# A minibinder on the strand edge of an inorganic diphosphatase

The surface covered by this binder had two neighboring parts: an exposed β-strand running into a loop, and the end of a helix bearing a proline and aromatic side chains. It belonged to the inorganic diphosphatase of a Poribacteria bacterium, an enzyme that hydrolyzes pyrophosphate. All structures and binding effects described here were computed, and none was measured.

Target sequence: MNLLEVPIGRHAPGVINVVIEIPRGSKKRYQYNPQRHSFEVEYRFSISMPTEYGWIPETLSVDNEPLDAMVITKHLMQPGYVCEVRPIGTLKRKDKDHKVICVALNDDKCRHIQDTSDLDAKMLKKMTNFFEPYFELNGWLTVDETYELIRESYARYMANQKGAQNAVNNN

Starting minibinder, 76 residues: MKEVRITLEKEGDEALLTIAVIENGGRPAGIMMFKANREKVVERAVGKMPNLTPEQEQQLKDLKDGETITLKAELK

Computed backbone of the complex, before any changes:
């Protein structure tokens, strides 16, 4: 299965897909290898991944990588699982490698969660503690700002696809 | 910028490269550990620290088995 062909989702930005790359509890940083159709260990963390974690397909951030997402859910997942989610906010990093915070669409325990202010302090701290040893955090985006980030990243992705196609056609 | 301590250790035909982020008091705040052939672990470490000078990149490329160096770097 080619996970690069997963669509963003029909109801973006309010309901989107995330391809899980690093499952909750993992100390292994998996990275998708599309040529080998596998997830391979790139390196290991000293702190376990606090949530399910992956990328939002059909997005391109300013660093030329897909947007990353953290997925809050009671379910344990595996690398390559495609999860439908609702974005609820964004954890900002000073280096612009922001992390979209989501809840799994089909998780009953998450139905009441509308934004990051609905998360308990322990979960918020768990997420920030994962990044703080390595990275400087720069606050949070609201749900509406998160939707705009997703829309901008989708538009950038689509523009990049058109630019690549035009270059091939002209050469 | 963060203070990082980087260690290279030979592990059979592969190398283990460790980047430890050091907080005040000299204690590691977080650790990244790469295991692959020597050239690959150095390449990956350089990729995690995009602000290295050419001299610092050369220090990483020249690390010997069991050697530790300390740098100021930003992590990606």
């Amino acid at each position: 299965m080619n996970l690069l062909e997963v669509p963003i989702g029909r109801h973006a930005p309010g309901v989107i897909n995330v391809v899980i790359e690093i499952p909750r509890g993992s100390k292994k940083r998996y990275q998708y290898n599309p040529q080998r159709h596998s997830f391979e260990v790139e390196y290991r963390f000293s702190i376990s991944m606090p949530t399910e974690y992956g990328w939002i397909p059909e997005t391109l951030s300013v660093d030329n990588e897909p947007l990353d997402a953290m997925v809050i859910t009671k379910h344990l997942m595996q690398p390559g699982y495609v999860c439908e989610v609702r974005p609820i906010g964004t954890l900002k990093r000073k280096d612009k490698d922001h992390k979209v915070i989501c809840v799994a669409l089909n998780d009953d325990k998450c139905r009441h969660i509308q934004d990051t202010s609905d998360l308990d302090a322990k979960m918020l701290k768990k997420m920030t503690n994962f990044f703080e040893p390595y990275f400087e955090l720069n606050g949070w985006l609201t749900v509406d700002e998160t939707y705009e980030l997703i829309r901008e990243s989708y538009a950038r992705y689509m523009a990049n696809q058109k630019g690549a196609q035009n270059a091939v056609n002209n050469n | 910028m963060k203070e990082v301590r980087i260690t290279l250790e030979k592990e059979g035909d592969e190398a283990l490269l460790t980047i430890a982020v050091i907080e005040n008091g000299g204690r590691p705040a977080g650790i990244m550990m790469f295991k692959a052939n020597r050239e690959k672990v150095v390449e990956r470490a350089v990729g995690k620290m995009p602000n290295l000078t050419p001299e610092q990149e050369q220090q990483l490329k020249d690390l010997k088995d069991g050697e530790t160096i300390t740098l100021k770097a930003e992590l990606k």

In the starting model, the binder's third strand paired with the target backbone at Arg44 and Ser46. Binder side chains rested on the target's Tyr43, in the strand, and on Pro133, Tyr134 and Phe135, at the helix end and just beyond it. Each step made one or two substitutions in the running best and was compared with it.

## 1. Lys76→Pro

The binder's last residue, Lys76, only grazed the target's Arg93, Asp95 and Phe135. With proline there, predicted affinity was much lower, and no reliable bound arrangement emerged. Such faint contacts did not explain the loss, though proline may have constrained the backbone beside binder Leu75, which lay against target Tyr134.

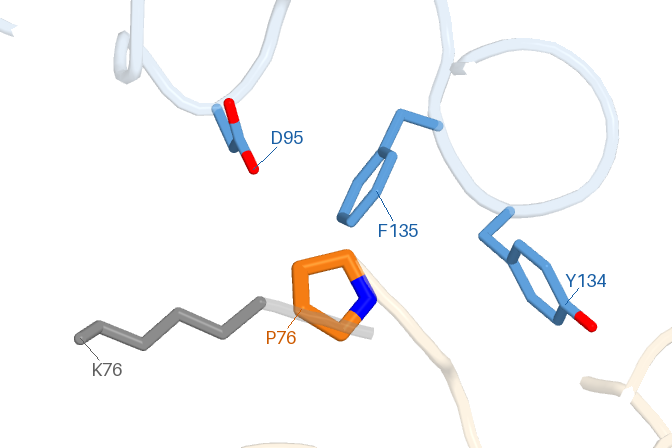
Lys76→Pro near target Asp95, Tyr134 and Phe135, with the old side chain in gray, the new one in orange and target residues in blue. Here and below, any dashes link polar atoms that lie close in one sampled model; only those that persist from model to model count as bonds in the text.

## 2. Met32→Tyr and Met33→Trp

Both methionines lay in the binder's third strand. Met32 packed against target Tyr43 and Tyr134, while Met33 paired with the backbone of target Arg44 and leaned on that residue. The double substitution was computed to be strongly unfavorable. The variant could not be placed with any certainty. Rigid rings may have crowded the strand pairing, but neither could be blamed individually.

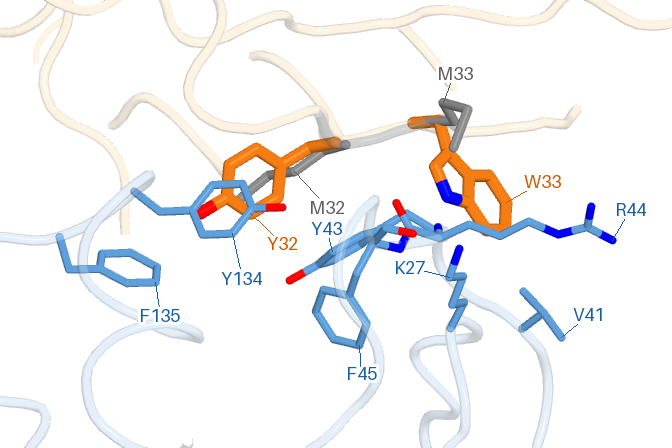
Met32→Tyr and Met33→Trp laid onto the earlier pose, near target Tyr43, Arg44, Phe45 and Tyr134.

## 3. Lys2→Tyr

Lys2, in the binder's first strand, lay against target Tyr134 and Phe135. Tyrosine was predicted to be highly deleterious and left the binding mode unresolved. The site probably suited a long, flexible, positively charged side chain better than a ring, despite its aromatic neighbors.

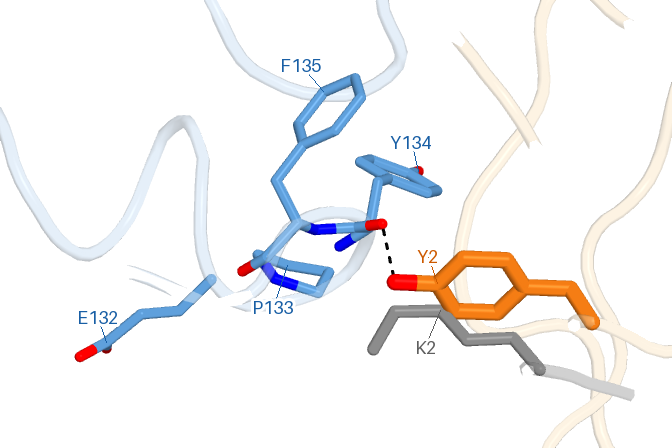
Lys2→Tyr beside target Glu132, Pro133, Tyr134 and Phe135.

## 4. Phe34→Ala and Leu75→Ser

Binder Phe34, in the third strand, contacted target Tyr43, and Leu75, in the terminal loop, contacted target Tyr134. Shrinking both was expected to hurt greatly. No dependable complex was obtained. The likely cause was lost hydrophobic cover over the tyrosines, although the share of each substitution was unknown.

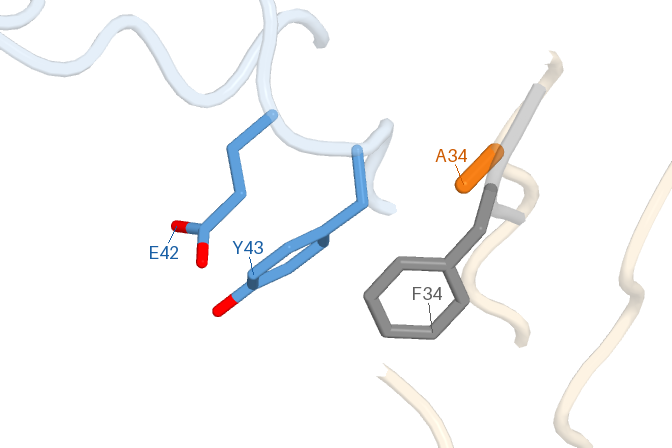
Phe34→Ala laid onto the earlier pose, near target Glu42 and Tyr43.

## 5. Ala29→Met and Lys48→Trp

Ala29, in the binder's third strand, sat against target Pro133. Lys48, in the binder's helix, packed along target Tyr43 and hydrogen-bonded to it. Predicted affinity was far lower for the pair, and its position on the target was uncertain. Either larger side chain might have been too bulky for its site.

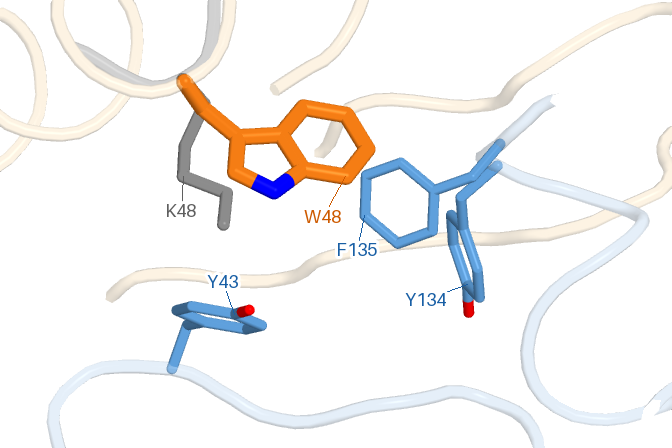
Lys48→Trp laid onto the earlier pose, with target Tyr43, Tyr134 and Phe135.

## 6. Ile31→Thr and Phe34→Ile

Ile31, in the binder's third strand, packed against target Ser46 and paired with its backbone. The Ile31 backbone made further hydrogen bonds to target Ser46 and Tyr134, while binder Phe34 rested on target Tyr43. Together the substitutions were predicted to be neutral, and they were not retained.

Thr31 lost the packing but kept the hydrogen bonds, and Ile34 still reached Tyr43. Both new residues are β-branched and suit strands, which may have preserved the pairing. An aromatic ring was apparently not essential at position 34.

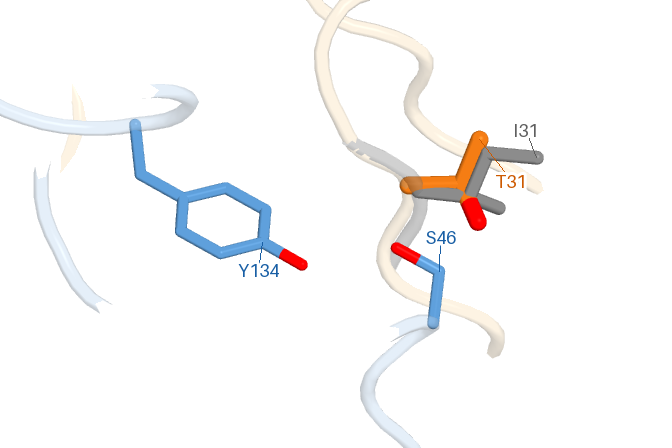
Ile31→Thr beside target Ser46 and Tyr134.

## 7. Lys76→Arg

Arginine replaced the binder's terminal lysine, which lay at the fringe of target Arg93, Asp95 and Phe135. Predicted affinity was essentially unchanged, so the starting design remained the running best. Arg76 brushed the same residues just as lightly, consistent with an exchange of like charges at the rim of the interface.

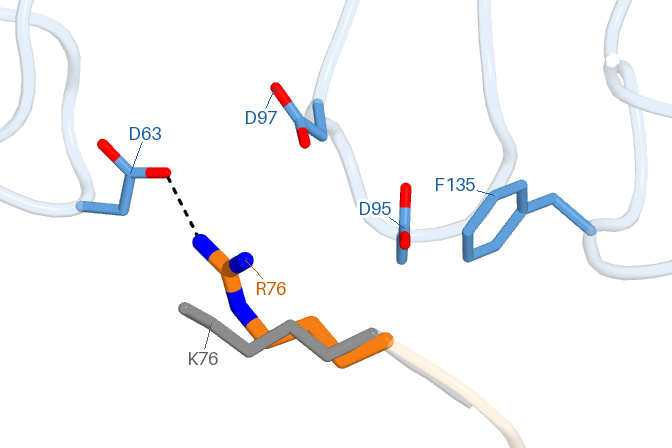
Lys76→Arg with target Asp63, Asp95, Asp97 and Phe135.

## 8. Leu75→Phe

Leu75, in the binder's terminal loop, packed against target Tyr134. Phenylalanine was predicted to be highly beneficial, and this variant became the running best.

Phe75 contacted both Tyr134 and Phe135. Elsewhere, binder Val21 came to rest on Tyr134, and binder Lys2 gained a hydrogen bond to the backbone of target Glu132. The broader ring probably covered the aromatic pair more fully and helped seat the binder against the helix end.

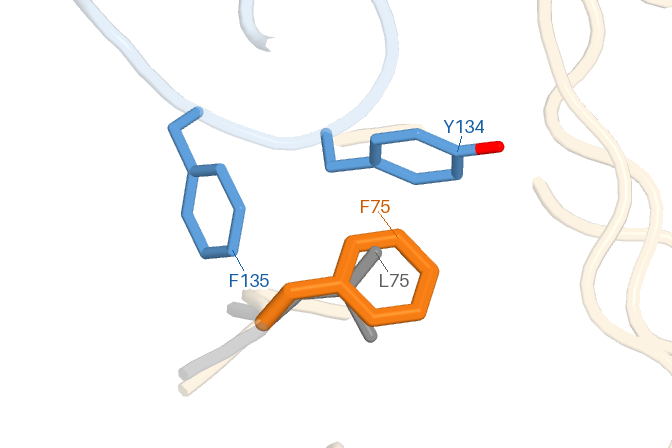
Leu75→Phe against target Tyr134 and Phe135.

## 9. Arg44→Leu

The binder's own Arg44, in its helix, donated a hydrogen bond to the backbone of target Glu42. Leucine was computed to be unfavorable and was discarded. It made only glancing contact with Glu42. A shorter, nonpolar side chain cannot bond to a backbone carbonyl, which plausibly accounted for the decline.

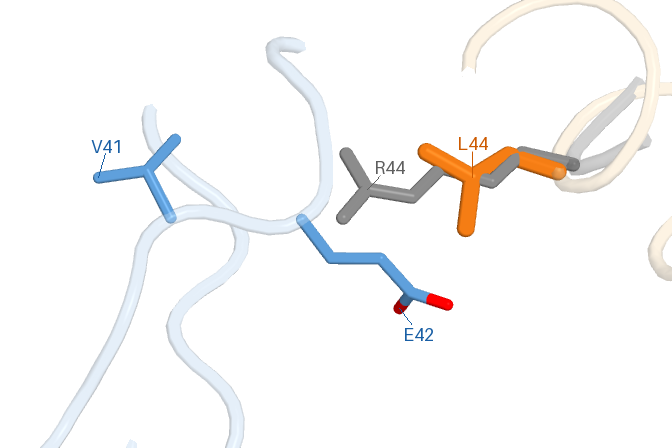
Binder Arg44→Leu near target Val41 and Glu42.

## 10. Lys76→Arg beside Phe75

In the running best, binder Lys76 skimmed target Arg93 and Phe135. Arginine in this setting was expected to neither help nor hurt, and lysine stayed. Arg76 retained only a faint contact with Phe135, again suggesting that this side chain contributed little.

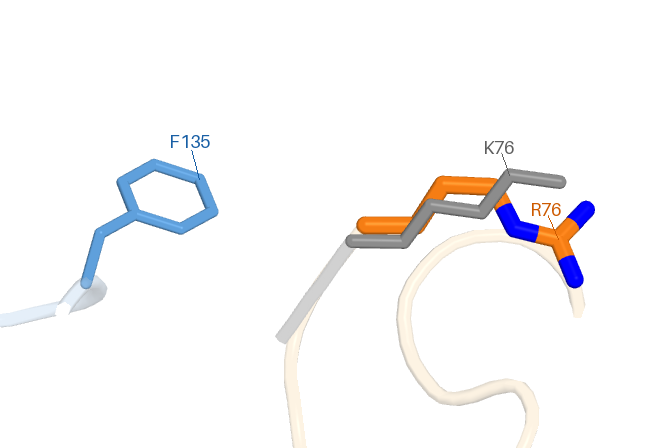
Lys76→Arg near target Phe135.

## 11. Lys48→Arg

Lys48, in the binder's helix, both packed against target Tyr43 and hydrogen-bonded to it. The substitution was predicted to be neutral and was not carried forward.

Arg48 kept the packing, lost the hydrogen bond and formed a salt bridge with target Glu42. It also approached the like charge of target Arg29. These gains and costs may have roughly canceled.

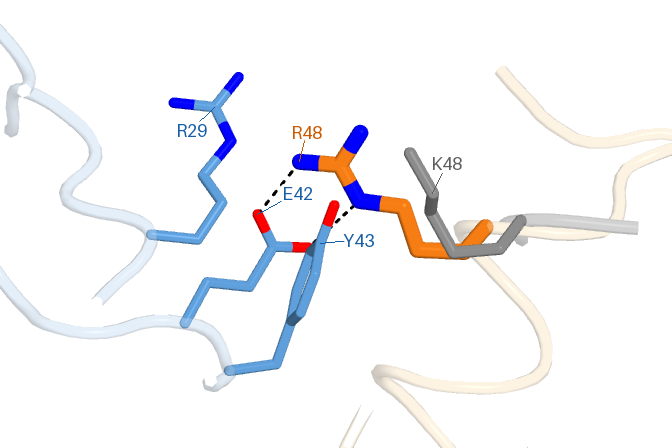
Lys48→Arg among target Arg29, Glu42 and Tyr43.

## 12. Met32→Glu

Binder Met32 reached from the third strand to target Tyr43 and Tyr134. Predicted affinity was much lower with glutamate, and no trustworthy docked structure resulted. A carboxylate between these rings would probably give up its water without finding a compensating charge, so this single substitution pointed to a need for nonpolar character.

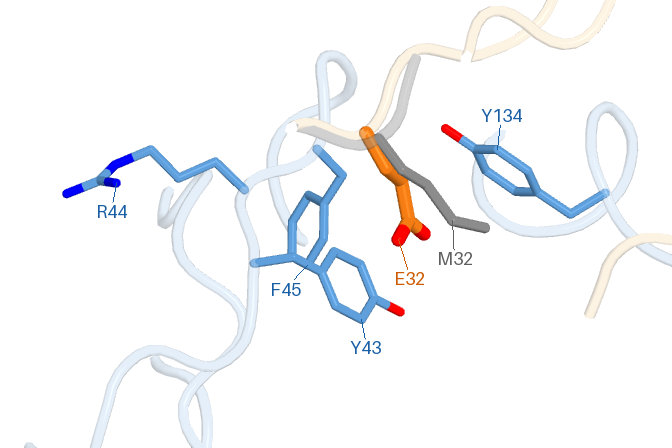
Met32→Glu laid onto the earlier pose, among target Tyr43, Arg44, Phe45 and Tyr134.

## 13. Lys2→Arg and Gly30→Asn

Binder Lys2 hydrogen-bonded to the backbone of target Glu132. Gly30, in the binder's third strand, lay just within reach of target Ser46, Pro133 and Tyr134. The combination was computed to be strongly unfavorable.

Yet the model gained contacts. Arg2 bonded to the backbones of Glu132, Pro133 and Phe135. Asn30 hydrogen-bonded to Ser46 and, through its backbone, to Tyr134, and it packed against target Ile47, Pro133 and Tyr134. Binder Ile19 and Met32 gained backbone hydrogen bonds to Tyr134, and binder Val21 reached Pro133, while binder Lys48 lost its bond to target Tyr43.

The contacts did not readily explain the outcome. A side chain at position 30 may have forced a strained fit, but that substitution was not tested alone.

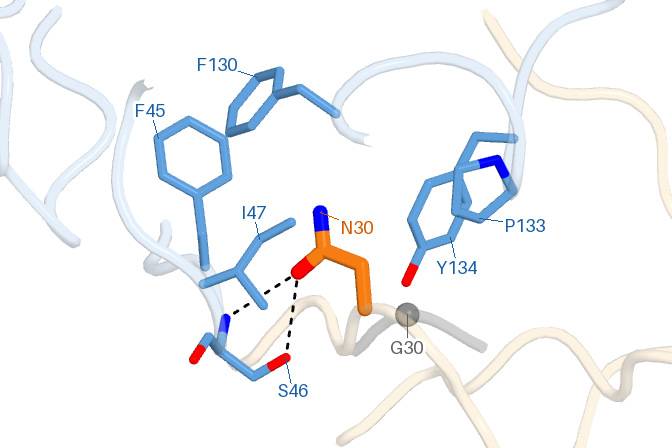
Gly30→Asn among target Phe45, Ser46, Ile47, Phe130, Pro133 and Tyr134.

## 14. Val21→Ser and Gly30→Lys

Val21, in the binder's second strand, rested on target Tyr134, and binder Gly30 sat close to target Ser46, Pro133 and Tyr134. These substitutions were expected to hurt severely, and the model gave no convincing placement. Serine removed nonpolar surface, while lysine added bulk and charge where room was probably scarce. Either could have been responsible.

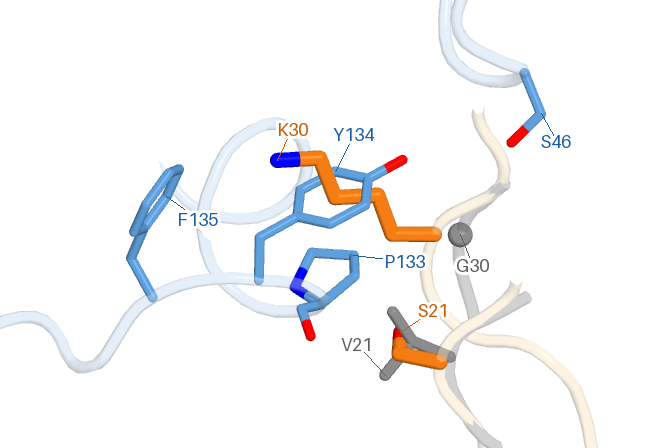
Val21→Ser and Gly30→Lys laid onto the earlier pose, near target Ser46, Pro133, Tyr134 and Phe135.

## 15. Lys2→Arg and Met32→Leu

Binder Lys2 bonded to the backbone of target Glu132, and binder Met32 packed against target Tyr43 and Tyr134. Predicted affinity was much higher with the pair, which joined Phe75 in the new running best.

Arg2 hydrogen-bonded to the target backbone from Glu132 through Phe135 and lay against Pro133, Tyr134 and Phe135. Its guanidinium group was well suited to the carbonyls left exposed at a helix end. Leu32 kept both tyrosine contacts and added target Phe45, suggesting a better fit to this aromatic cluster.

Neither substitution could claim the gain alone. Because Arg2 also appeared in step 13, it evidently did not guarantee a benefit.

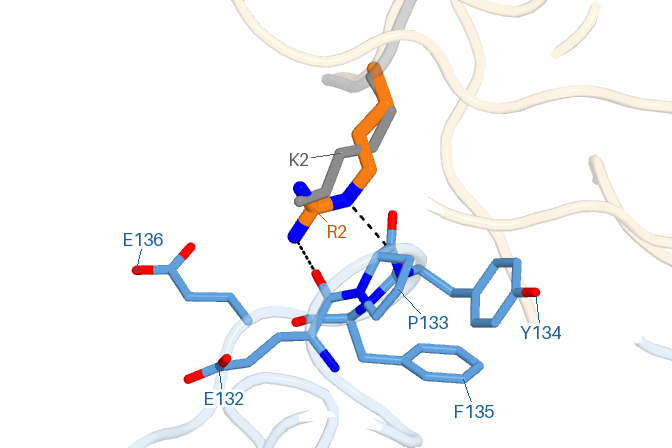
Lys2→Arg beside target Glu132, Pro133, Tyr134, Phe135 and Glu136.

## 16. Arg2→Tyr and Met33→Phe

Binder Arg2 held the target backbone from Glu132 to Phe135. Binder Met33 paired with the backbone of target Arg44 and packed against that residue and Phe45. The two aromatic replacements were predicted to be highly deleterious, leaving no well-defined complex.

Tyrosine could not reproduce arginine's fan of hydrogen bonds and had already been unfavorable alone in step 3. It might therefore have explained the whole loss, so the effect of Phe33 remained open.

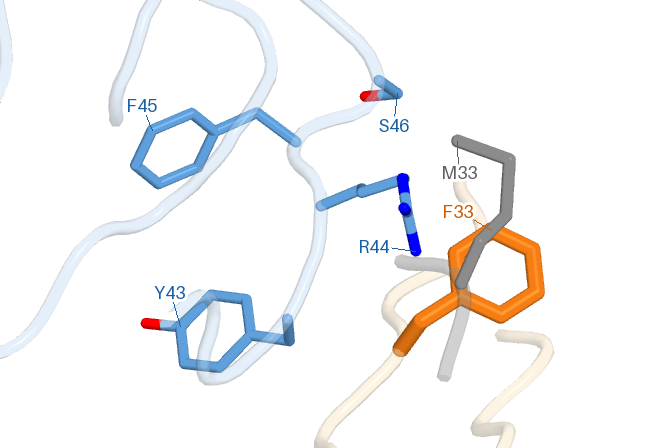
Met33→Phe beside target Tyr43, Arg44, Phe45 and Ser46.

## The resulting design

The best design overall came from step 15 and carried Lys2→Arg, Met32→Leu and Leu75→Phe. Its modeled interface was well defined, and its predicted affinity was far higher than that of the starting design.

Final sequence: MREVRITLEKEGDEALLTIAVIENGGRPAGILMFKANREKVVERAVGKMPNLTPEQEQQLKDLKDGETITLKAEFK

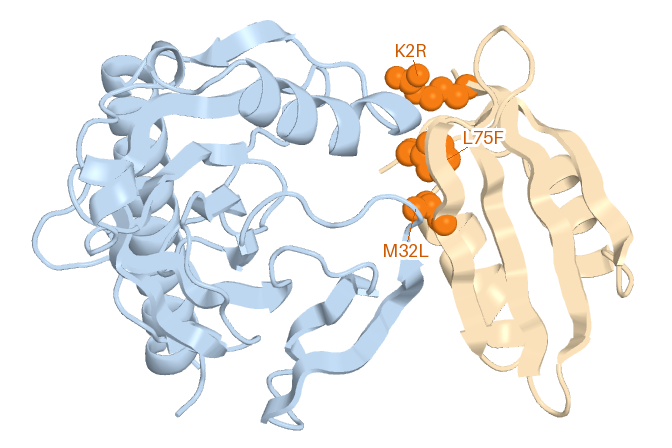
The whole final complex, with the target in pale blue, the binder in pale orange and the side chains that differ from the start as orange spheres.

## What this target wants from a binder

The predictions favored a strand paired with target Arg44 and Ser46 through the backbone of binder positions 33 and 31, surrounded by nonpolar cover for the target's aromatic residues. Phenylalanine at binder position 75, spanning target Tyr134 and Phe135, gave the only gain traceable to a single substitution. The best design also had leucine at 32 among target Tyr43, Phe45 and Tyr134, valine at 21 against Tyr134, and a sizable hydrophobic residue at 34 against Tyr43.

Around this core, the predictions favored long, basic hydrogen-bond donors: arginine at binder position 2 for the helix end, in company with Leu32; arginine at 44 for the backbone of target Glu42; and lysine or arginine at 48 along target Tyr43. Position 76 accepted either basic residue.

They disfavored tyrosine at binder position 2, glutamate at 32, leucine at 44 and proline at 76. More tentatively, since the evidence came from paired substitutions, they argued against enlarging Ala29 or Gly30, placing aromatic rings at 32, 33 or 48, and putting small or polar residues at 21, 34 or 75.